Interviewer: The target is a Roadblock/LC7 domain-containing protein from Actinomycetota: MTDQQSDSLAATLRPYRENPGVLAALLVSRDGFIVAADADQGVDVTAIAAHLGGVLDVGARLARELGQRETRHVFIELDDLTVLVSPFGDELLLALVGEAEALTCEYRLRRPPA

The starting binder is a 120-residue nanobody: DVQLVESGGGLVQPGGSLRLSCAASGDTSLILGMGWYRQAPGKQRELVATIYFLGITEYADSVKGRFTISRDNAKNTVYLQMNSLRPEDTAVYYCNAISVGRSGSLIDYWGQGTLVTVSS

Modelled complex:
């Protein structure tokens, strides 16, 4: 992979990082290969990427049990962090890691006003 | 490959509104973002607005508060609602899609353009 291709693809992740509290944005293969990432210093993207495919696999099993075709998003709320994982094509995923208020405010679900 | 079809351009009075549409077809499963650029006579092509896969938007400063980009994922279609149009918004508007190639490269796709004219 060339430096120019890697830099260009990572630049498409940077807009997510402009939201305060978003610590990392990752484009990753289902088997944990990092295609691109934009992350704060100190975020171990390699360790995170290794687990994201498994998260979607569990979601896919649940979707099948409920007669659904696909998982759209998986949110994992941790002590101080929230992780969002979304399928991207057949073999990739997009993920965000952020402080709970940043991701909750950005991606929370709302009932429409009456 | 990805094909982009724009529609909605035309002639409008200052202060008026237009809505542009861009439908994507083909291999759309790896689109990271879609949006619009514009090119006015004698000027370079510039970003107008982009909406990314997870819903984050970007706008040029000159259109913030007046233009809104939105998306219908079921139709692979993005919309640009242009309000409070000014003569300086006159340009050819090009739909753009940013996609991941098989080798992990970034690929840009472009529409043919639709003309927007804002004139008294």
């Amino acid at each position: 992979m060339t430096d120019q291709q890697s830099d260009s693809l990572a630049a498409t992740l940077r807009p997510y990082r402009e939201n305060p509290g978003v610590l990392a944005a990752l484009l990753v293969s289902r088997d944990g290969f990092i295609v691109a990432a934009d992350a704060d210093q100190g975020v171990d993207v390699t360790a995170i990427a290794a687990h994201l495919g498994g998260v979607l696999d569990v979601g896919a099993r649940l979707a099948r049990e409920l007669g659904q075709r696909e998982t759209r998003h998986v949110f994992i709320e941790l002590d101080d962090l929230t992780v969002l994982v979304s399928p991207f094509g057949d073999e990739l995923l997009l993920a965000l890691v952020g402080e709970a208020e940043a991701l909750t405010c950005e991606y929370r679900l709302r009932r429409p006003p009456a | 490959d990805v094909q982009l079809v724009e529609s909605g351009g035309g002639l409008v009075q200052p202060g008026g509104s237009l809505r542009l549409s861009c439908a994507a077809s083909g291999d759309t499963s790896l689109i990271l973002g879609m949006g619009w650029y514009r090119q006015a006579p004698g000027k370079q092509r510039e970003l107008v607005a982009t909406i990314y896969f997870l819903g984050i938007t970007e706008y040029a400063d000159s259109v913030k508060g007046r233009f809104t980009i939105s998306r219908d994922n079921a139709k692979n279609t993005v919309y640009l609602q242009m309000n409070s149009l000014r003569p300086e918004d006159t340009a050819v508007y090009y739909c753009n899609a940013i996609s991941v190639g098989r080798s992990g490269s970034l690929i840009d796709y472009w529409g043919q353009g639709t003309l927007v004219t804002v004139s008294s």

How does it sit on the target?

Designer: All structures and binding changes here are computed predictions, not measurements. Numbering is sequential along each chain. The binder's CDR2 loop sets Y52, I56 and E58 against a target helix bearing P15 and Y16. Its F53 and L54 reach hydrophobic residues on the target's strands, and both hydrogen-bond through their backbones to Y16. Binder L30 and L32 in CDR1 and V100 in CDR3 gather around target F88, while binder S105 and L106 follow the target's helical stretch from Q5 to T12.

Interviewer: The first trial is L30S+I56A. Binder L30 rests on target F88, and I56 on target P15 and Y16. What happens to binding?

Designer: It's predicted to be roughly unchanged, so the starting sequence remains the working design. S30 only grazes F88, while A56 still meets P15 and Y16. Neither position appears to need its full bulk.

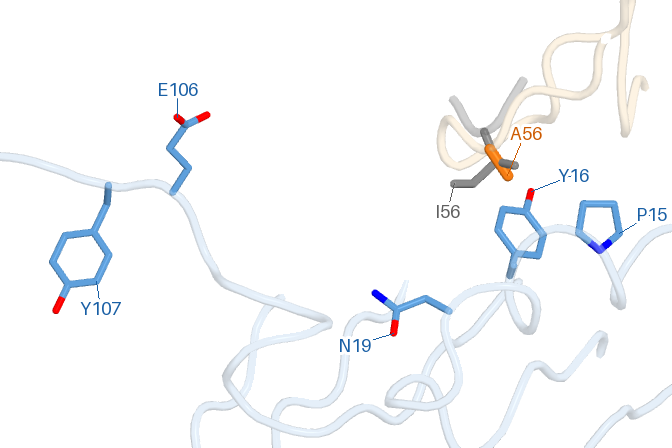
I56A beside target P15 and Y16, with the old side chain gray, the new one orange and target residues blue. In every panel, a dashed line is a polar contact in that particular model; a bond that most other predictions lack is treated as absent in the text.

Interviewer: Binder F53 lies against target F88 and L94. Would F53I hurt how the binder sticks?

Designer: Yes, it's predicted to hurt badly. The variant has no reliable placement on the target. Isoleucine is still hydrophobic, so the likely problem is shape: a branched side chain replaces a flat ring.

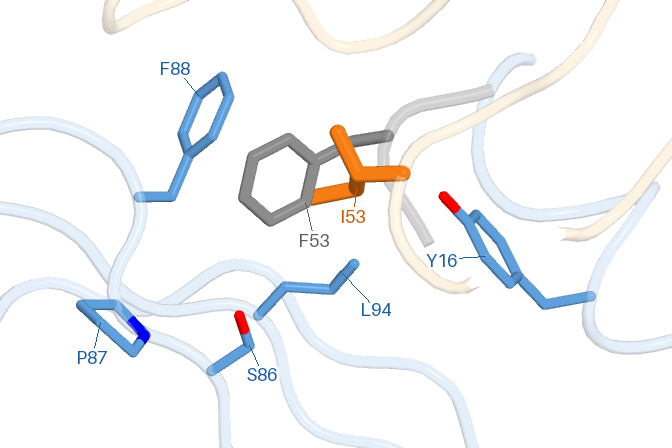
F53I near target Y16, F88 and L94.

Interviewer: Binder Y52 and I56 both contact target P15 and Y16. Is Y52W+I56L an improvement or a regression?

Designer: A predicted improvement, and it becomes the working design. Both residues keep those contacts, and W52 also reaches target T12. The larger indole ring may cover more of the helix, though either substitution could be responsible for the gain.

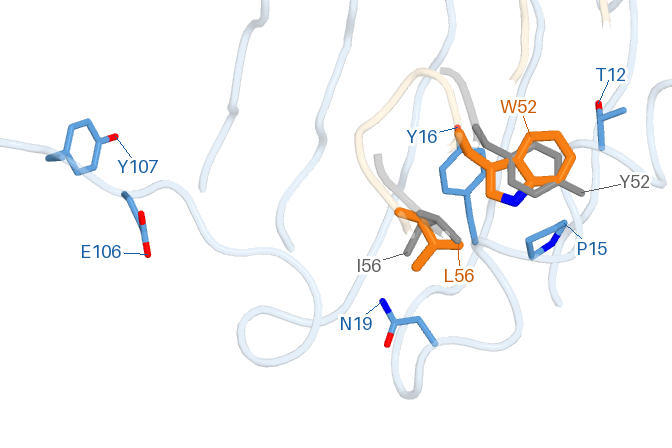
Y52W+I56L beside target T12, P15 and Y16.

Interviewer: W52D+S105H changes that tryptophan along with binder S105, which touches target Q5. Can you describe the consequence?

Designer: Decline, and the predicted drop is steep. No dependable binding pose emerges. A small, charged aspartate probably suits the target's proline and tyrosine rings poorly, but the histidine may contribute too.

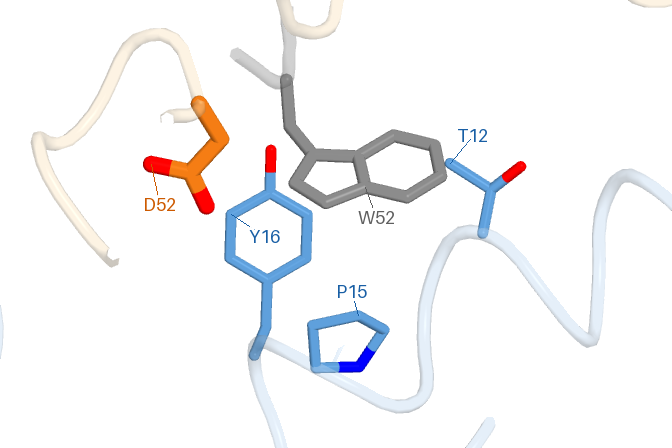
W52D near target T12, P15 and Y16.

Interviewer: F53R replaces the binder's ring against target F88 and L94. Is it correct to say it outperforms the working design?

Designer: No, it's predicted to underperform by a wide margin, and its position on the target is uncertain. Arginine would bring a charge into a hydrophobic patch, where shedding its surrounding water is probably costly.

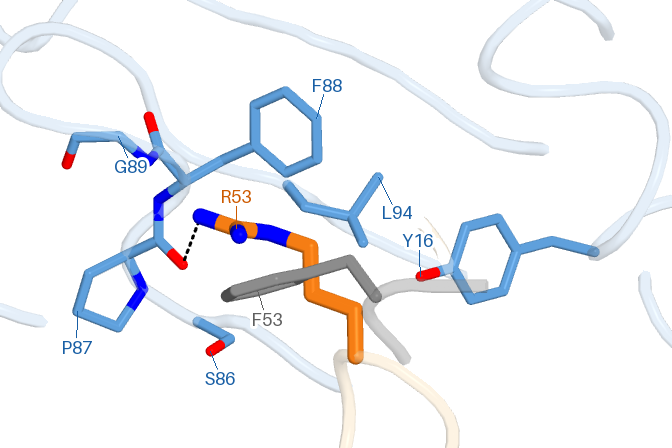
F53R with target Y16, F88 and L94.

Interviewer: Binder L30 and F53 both lean on target F88. Does L30G+F53H retain, exceed or fall short of the working design's binding?

Designer: It falls far short in the prediction. G30 hardly reaches F88. H53 keeps the phenylalanine's contacts and adds a hydrogen bond to the backbone of target P87, so an extra bond is no guarantee of a gain. Histidine's polarity, glycine's flexibility or both could be the cause.

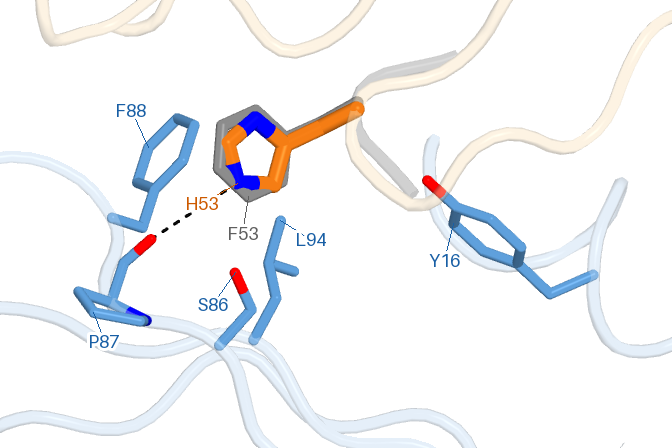
F53H among target Y16, P87, F88 and L94.

Interviewer: Binder S29 makes a backbone-to-backbone hydrogen bond with target G89, and binder L32 touches target T12 and F88. What happens with S29V+L32I?

Designer: Predicted binding gets much weaker, with no trustworthy pose to inspect. Both new side chains branch right next to the backbone, which might distort CDR1, but their effects can't be separated.

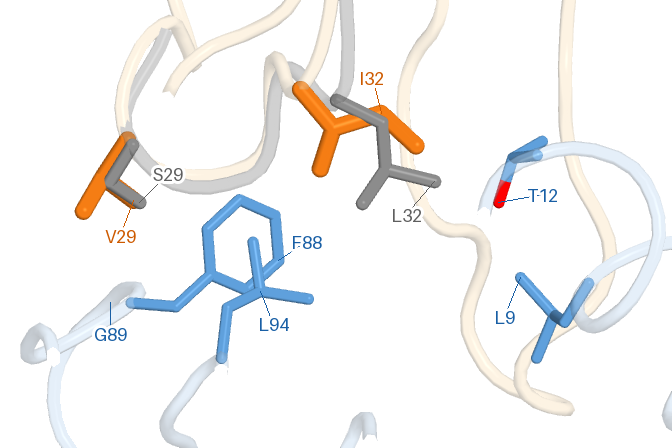
S29V+L32I laid onto the earlier design's pose, near target T12, F88 and G89.

Interviewer: Binder W52 covers target T12, P15 and Y16, while binder S103 just brushes target Q5. Would W52R+S103Y hurt?

Designer: Yes, it's expected to hurt severely, and the complex can't be modelled with confidence. As with aspartate, a charge at position 52 may be a poor substitute for an aromatic face. Both trials include a second substitution, so that remains an inference.

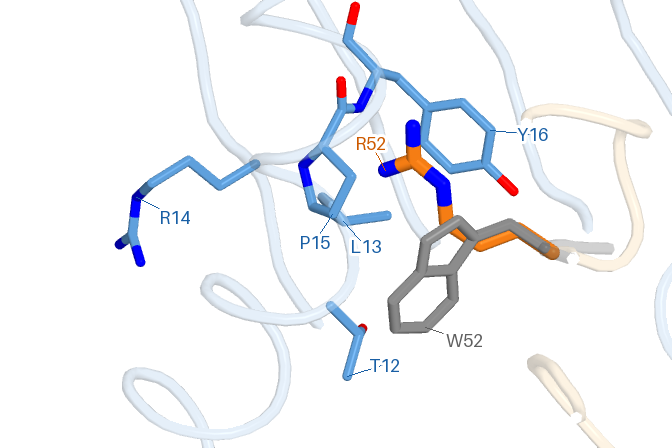
W52R overlaid on the earlier design's pose, beside target T12, P15 and Y16.

Interviewer: Binder L56 sits against target P15 and Y16. Is L56P an improvement or a regression?

Designer: A predicted regression. P56 keeps both contacts, but binder L54 loses its packing and backbone hydrogen bond with Y16. New contacts from binder F53 and L54 to target S86, and from binder V100 to target L27, don't make up for it. Proline's constrained backbone probably reshapes CDR2, which would explain why the earlier variant with alanine here fares differently.

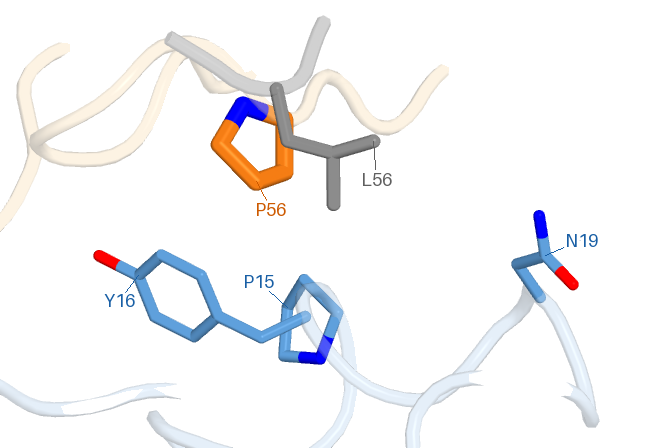
L56P next to target P15, Y16 and N19.

Interviewer: Binder E58 touches target P15 and lies near target E18, another negative charge. What is the consequence of E58A?

Designer: Decline, computed to be large. A58 makes no lasting contact with the target. Removing a repulsion ought to help, and the lost P15 contact seems too small to explain so much damage, so the cause is unclear.

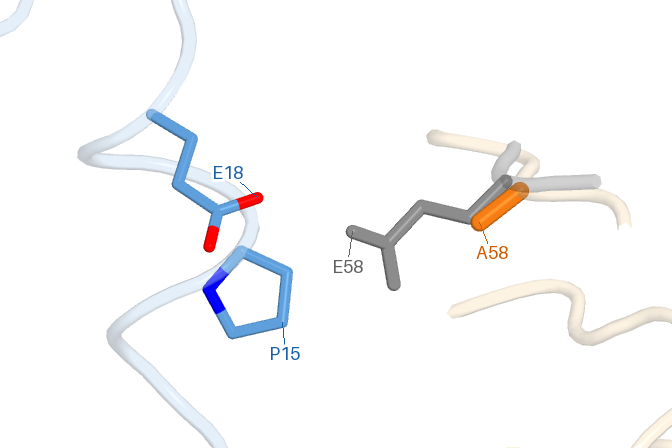
E58A with target P15 and E18.

Interviewer: Binder I31 only skims target F88, whereas F53 presses on target F88 and L94. Is it correct that I31L+F53S outperforms the working design?

Designer: No, its predicted binding is far poorer, with no convincing pose. A small, polar serine probably leaves the hydrophobic patch uncovered. That fits the other results at position 53, although I31L may share the blame.

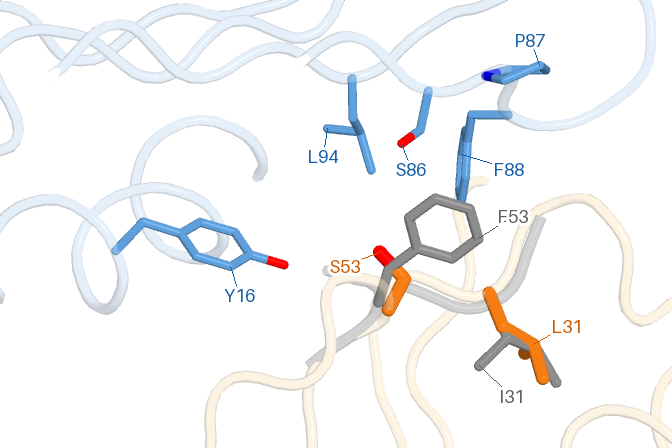
I31L+F53S placed on the earlier design's pose, near target Y16, F88 and L94.

Interviewer: Binder G104 has only glancing contact with target M1, Q5 and L9. Does G104R retain, exceed or fall short of the working design's binding?

Designer: It's predicted to exceed it, so G104R joins Y52W+I56L in the working design. R104 reaches V35 on a target strand. Valine is nonpolar, so the benefit plausibly comes from packing by arginine's long side chain, with no salt bridge evident. Replacing glycine may also steady the loop.

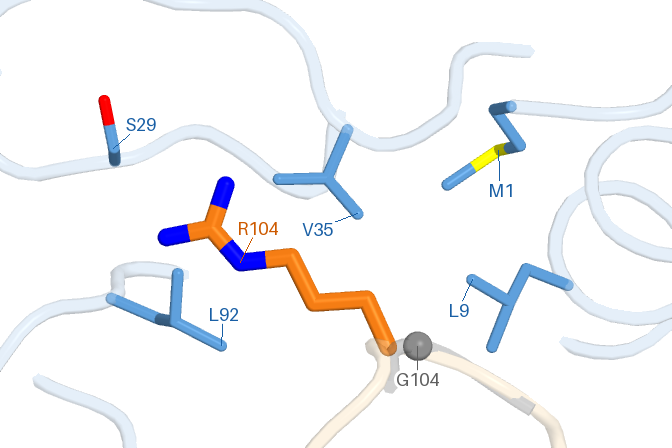
G104R among target M1, L9, V35 and L92.

Interviewer: I31V+F53W again changes the binder's light contact with target F88 and its ring against F88 and L94. What happens to binding?

Designer: It's predicted to get weaker. V31 remains at the fringe of F88. W53 keeps the packing and the backbone bond to target Y16, and adds a hydrogen bond to target S86. The contacts don't explain the loss; the indole may be too bulky, or valine may support CDR1 less well.

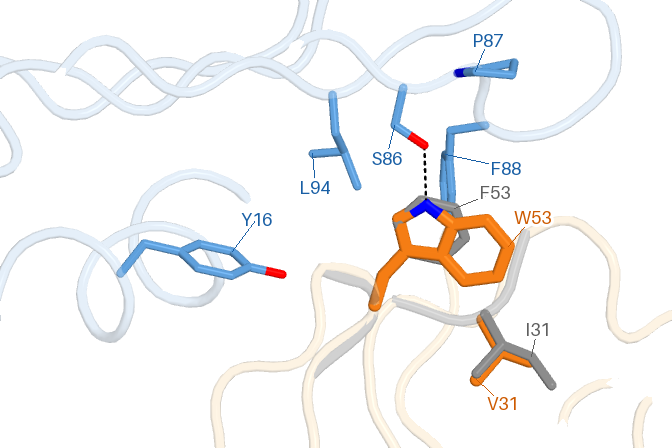
I31V+F53W near target Y16, S86, F88 and L94.

Interviewer: Binder S103 is only just in reach of target Q5. Would S103R hurt?

Designer: No, the prediction shows no real effect, and the working design keeps serine. R103 makes the same faint contact. Unlike its neighbor at 104, this arginine seems to find no surface to settle on.

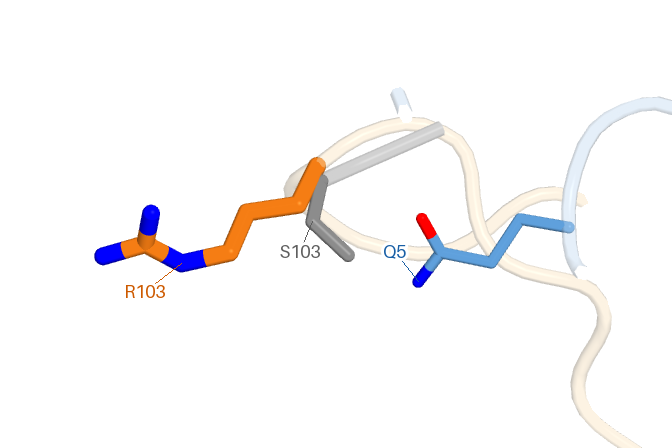
S103R beside target Q5.

Interviewer: F53Y adds a hydroxyl to the binder's ring against target F88 and L94. Is it correct to say this outperforms the working design?

Designer: No, predicted binding is on par, so F53 stays. Y53 preserves the existing contacts, and it also lies against target P87 and hydrogen-bonds to its backbone. The six-membered aromatic ring seems to be what matters, and the new bond may only repay the cost of taking the hydroxyl out of water.

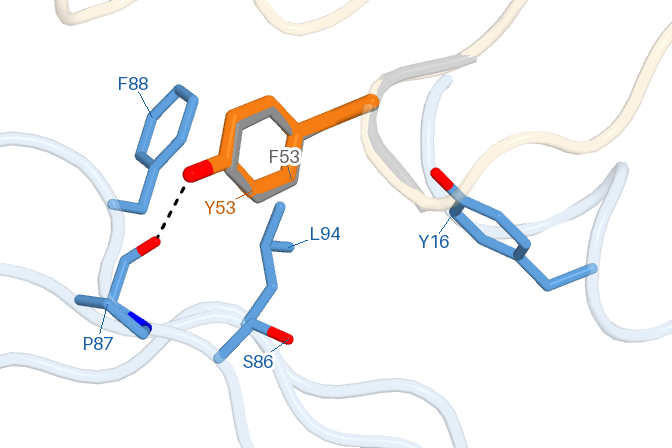
F53Y with target Y16, P87, F88 and L94.

Interviewer: Binder I98 makes marginal contact with target T12. What is the binding consequence of I98L?

Designer: None, as modelled, and it isn't carried forward. L98 is just as marginal. Binder W52 loses its contact with T12, and binder E58 its contact with target P15, which suggests that neither contact alone explains the earlier results at those positions.

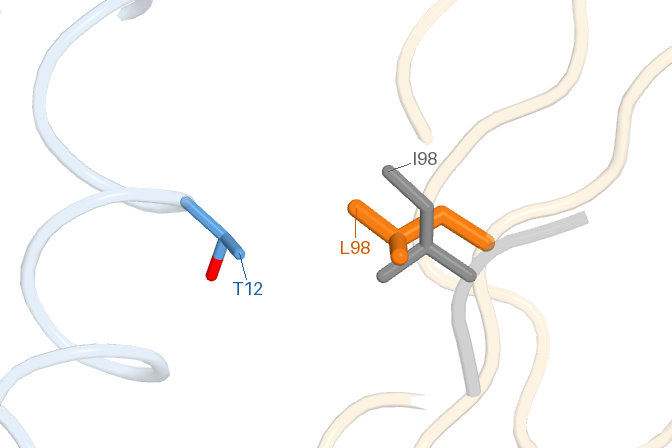
I98L near target T12.

Interviewer: Binder L106 lies along target S8, L9 and T12. Is it fair to say L106H outperforms the working design?

Designer: No, it's expected to bind about equally, so leucine stays. H106 touches target S6 and T12 and hydrogen-bonds to the S8 backbone. Target L9 gains packing from binder V100 and a backbone hydrogen bond with binder R104, while binder S105 loses target Q5. CDR3 appears to trade one set of contacts for another of similar worth.

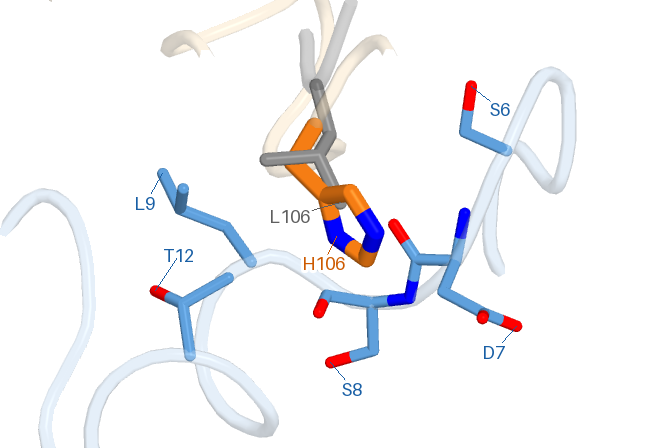
L106H alongside target S6, S8, L9 and T12.

Interviewer: Binder I107 has no consistent contact with the target. Does I107V retain, exceed or fall short of the working design's binding?

Designer: It's predicted to retain it, and the working design is unchanged. V107 also stays off the interface, so trimming a carbon presumably matters little.

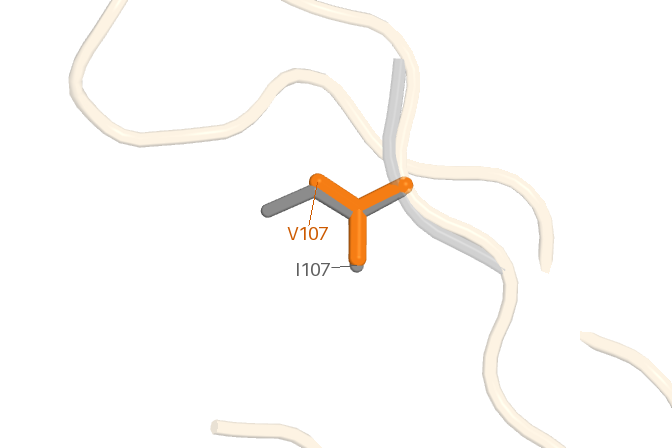
I107V, with no target residue close enough to be drawn.

Interviewer: Which design comes out best overall?

Designer: The one carrying Y52W+I56L+G104R. It's predicted to bind better than the start, with moderate confidence in its modelled interface. Its sequence is: DVQLVESGGGLVQPGGSLRLSCAASGDTSLILGMGWYRQAPGKQRELVATIWFLGLTEYADSVKGRFTISRDNAKNTVYLQMNSLRPEDTAVYYCNAISVGRSRSLIDYWGQGTLVTVSS

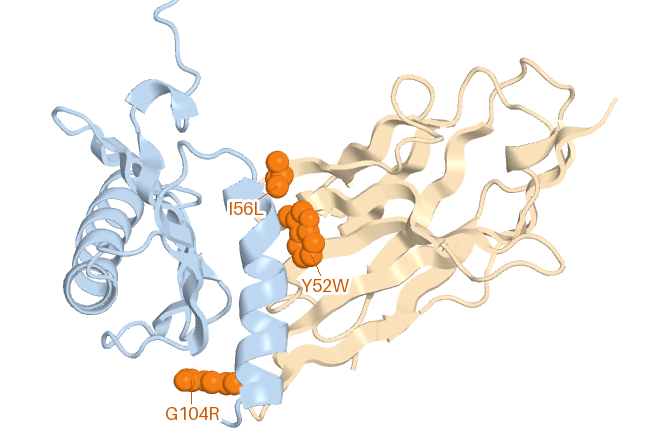
The whole final complex, with the target pale blue, the binder pale orange and the side chains of Y52W+I56L+G104R as orange spheres.

Interviewer: What does this target want from a binder?

Designer: The predictions favor hydrophobic coverage of the target's helix at P15 and Y16 and its strands around F88 and L94, largely by CDR2. Binder position 53 does best with phenylalanine or tyrosine. Isoleucine and arginine there are very costly, and variants with histidine, serine or tryptophan also lose ground, though each has a second substitution. Tryptophan at 52 and leucine at 56 are favored as a pair, with the backbones of 53 and 54 still bonded to target Y16.

In CDR3, the predictions favor arginine at 104, reaching target V35, while binder positions 98, 103, 106 and 107 tolerate the substitutions tried without gaining from them. They argue against proline at 56 and alanine in place of E58, and more tentatively against a charge at 52 or changing S29 and L32 together. Extra hydrogen bonds bring no predicted gain in these trials; the shape and nonpolar surface of a side chain appear to count for more.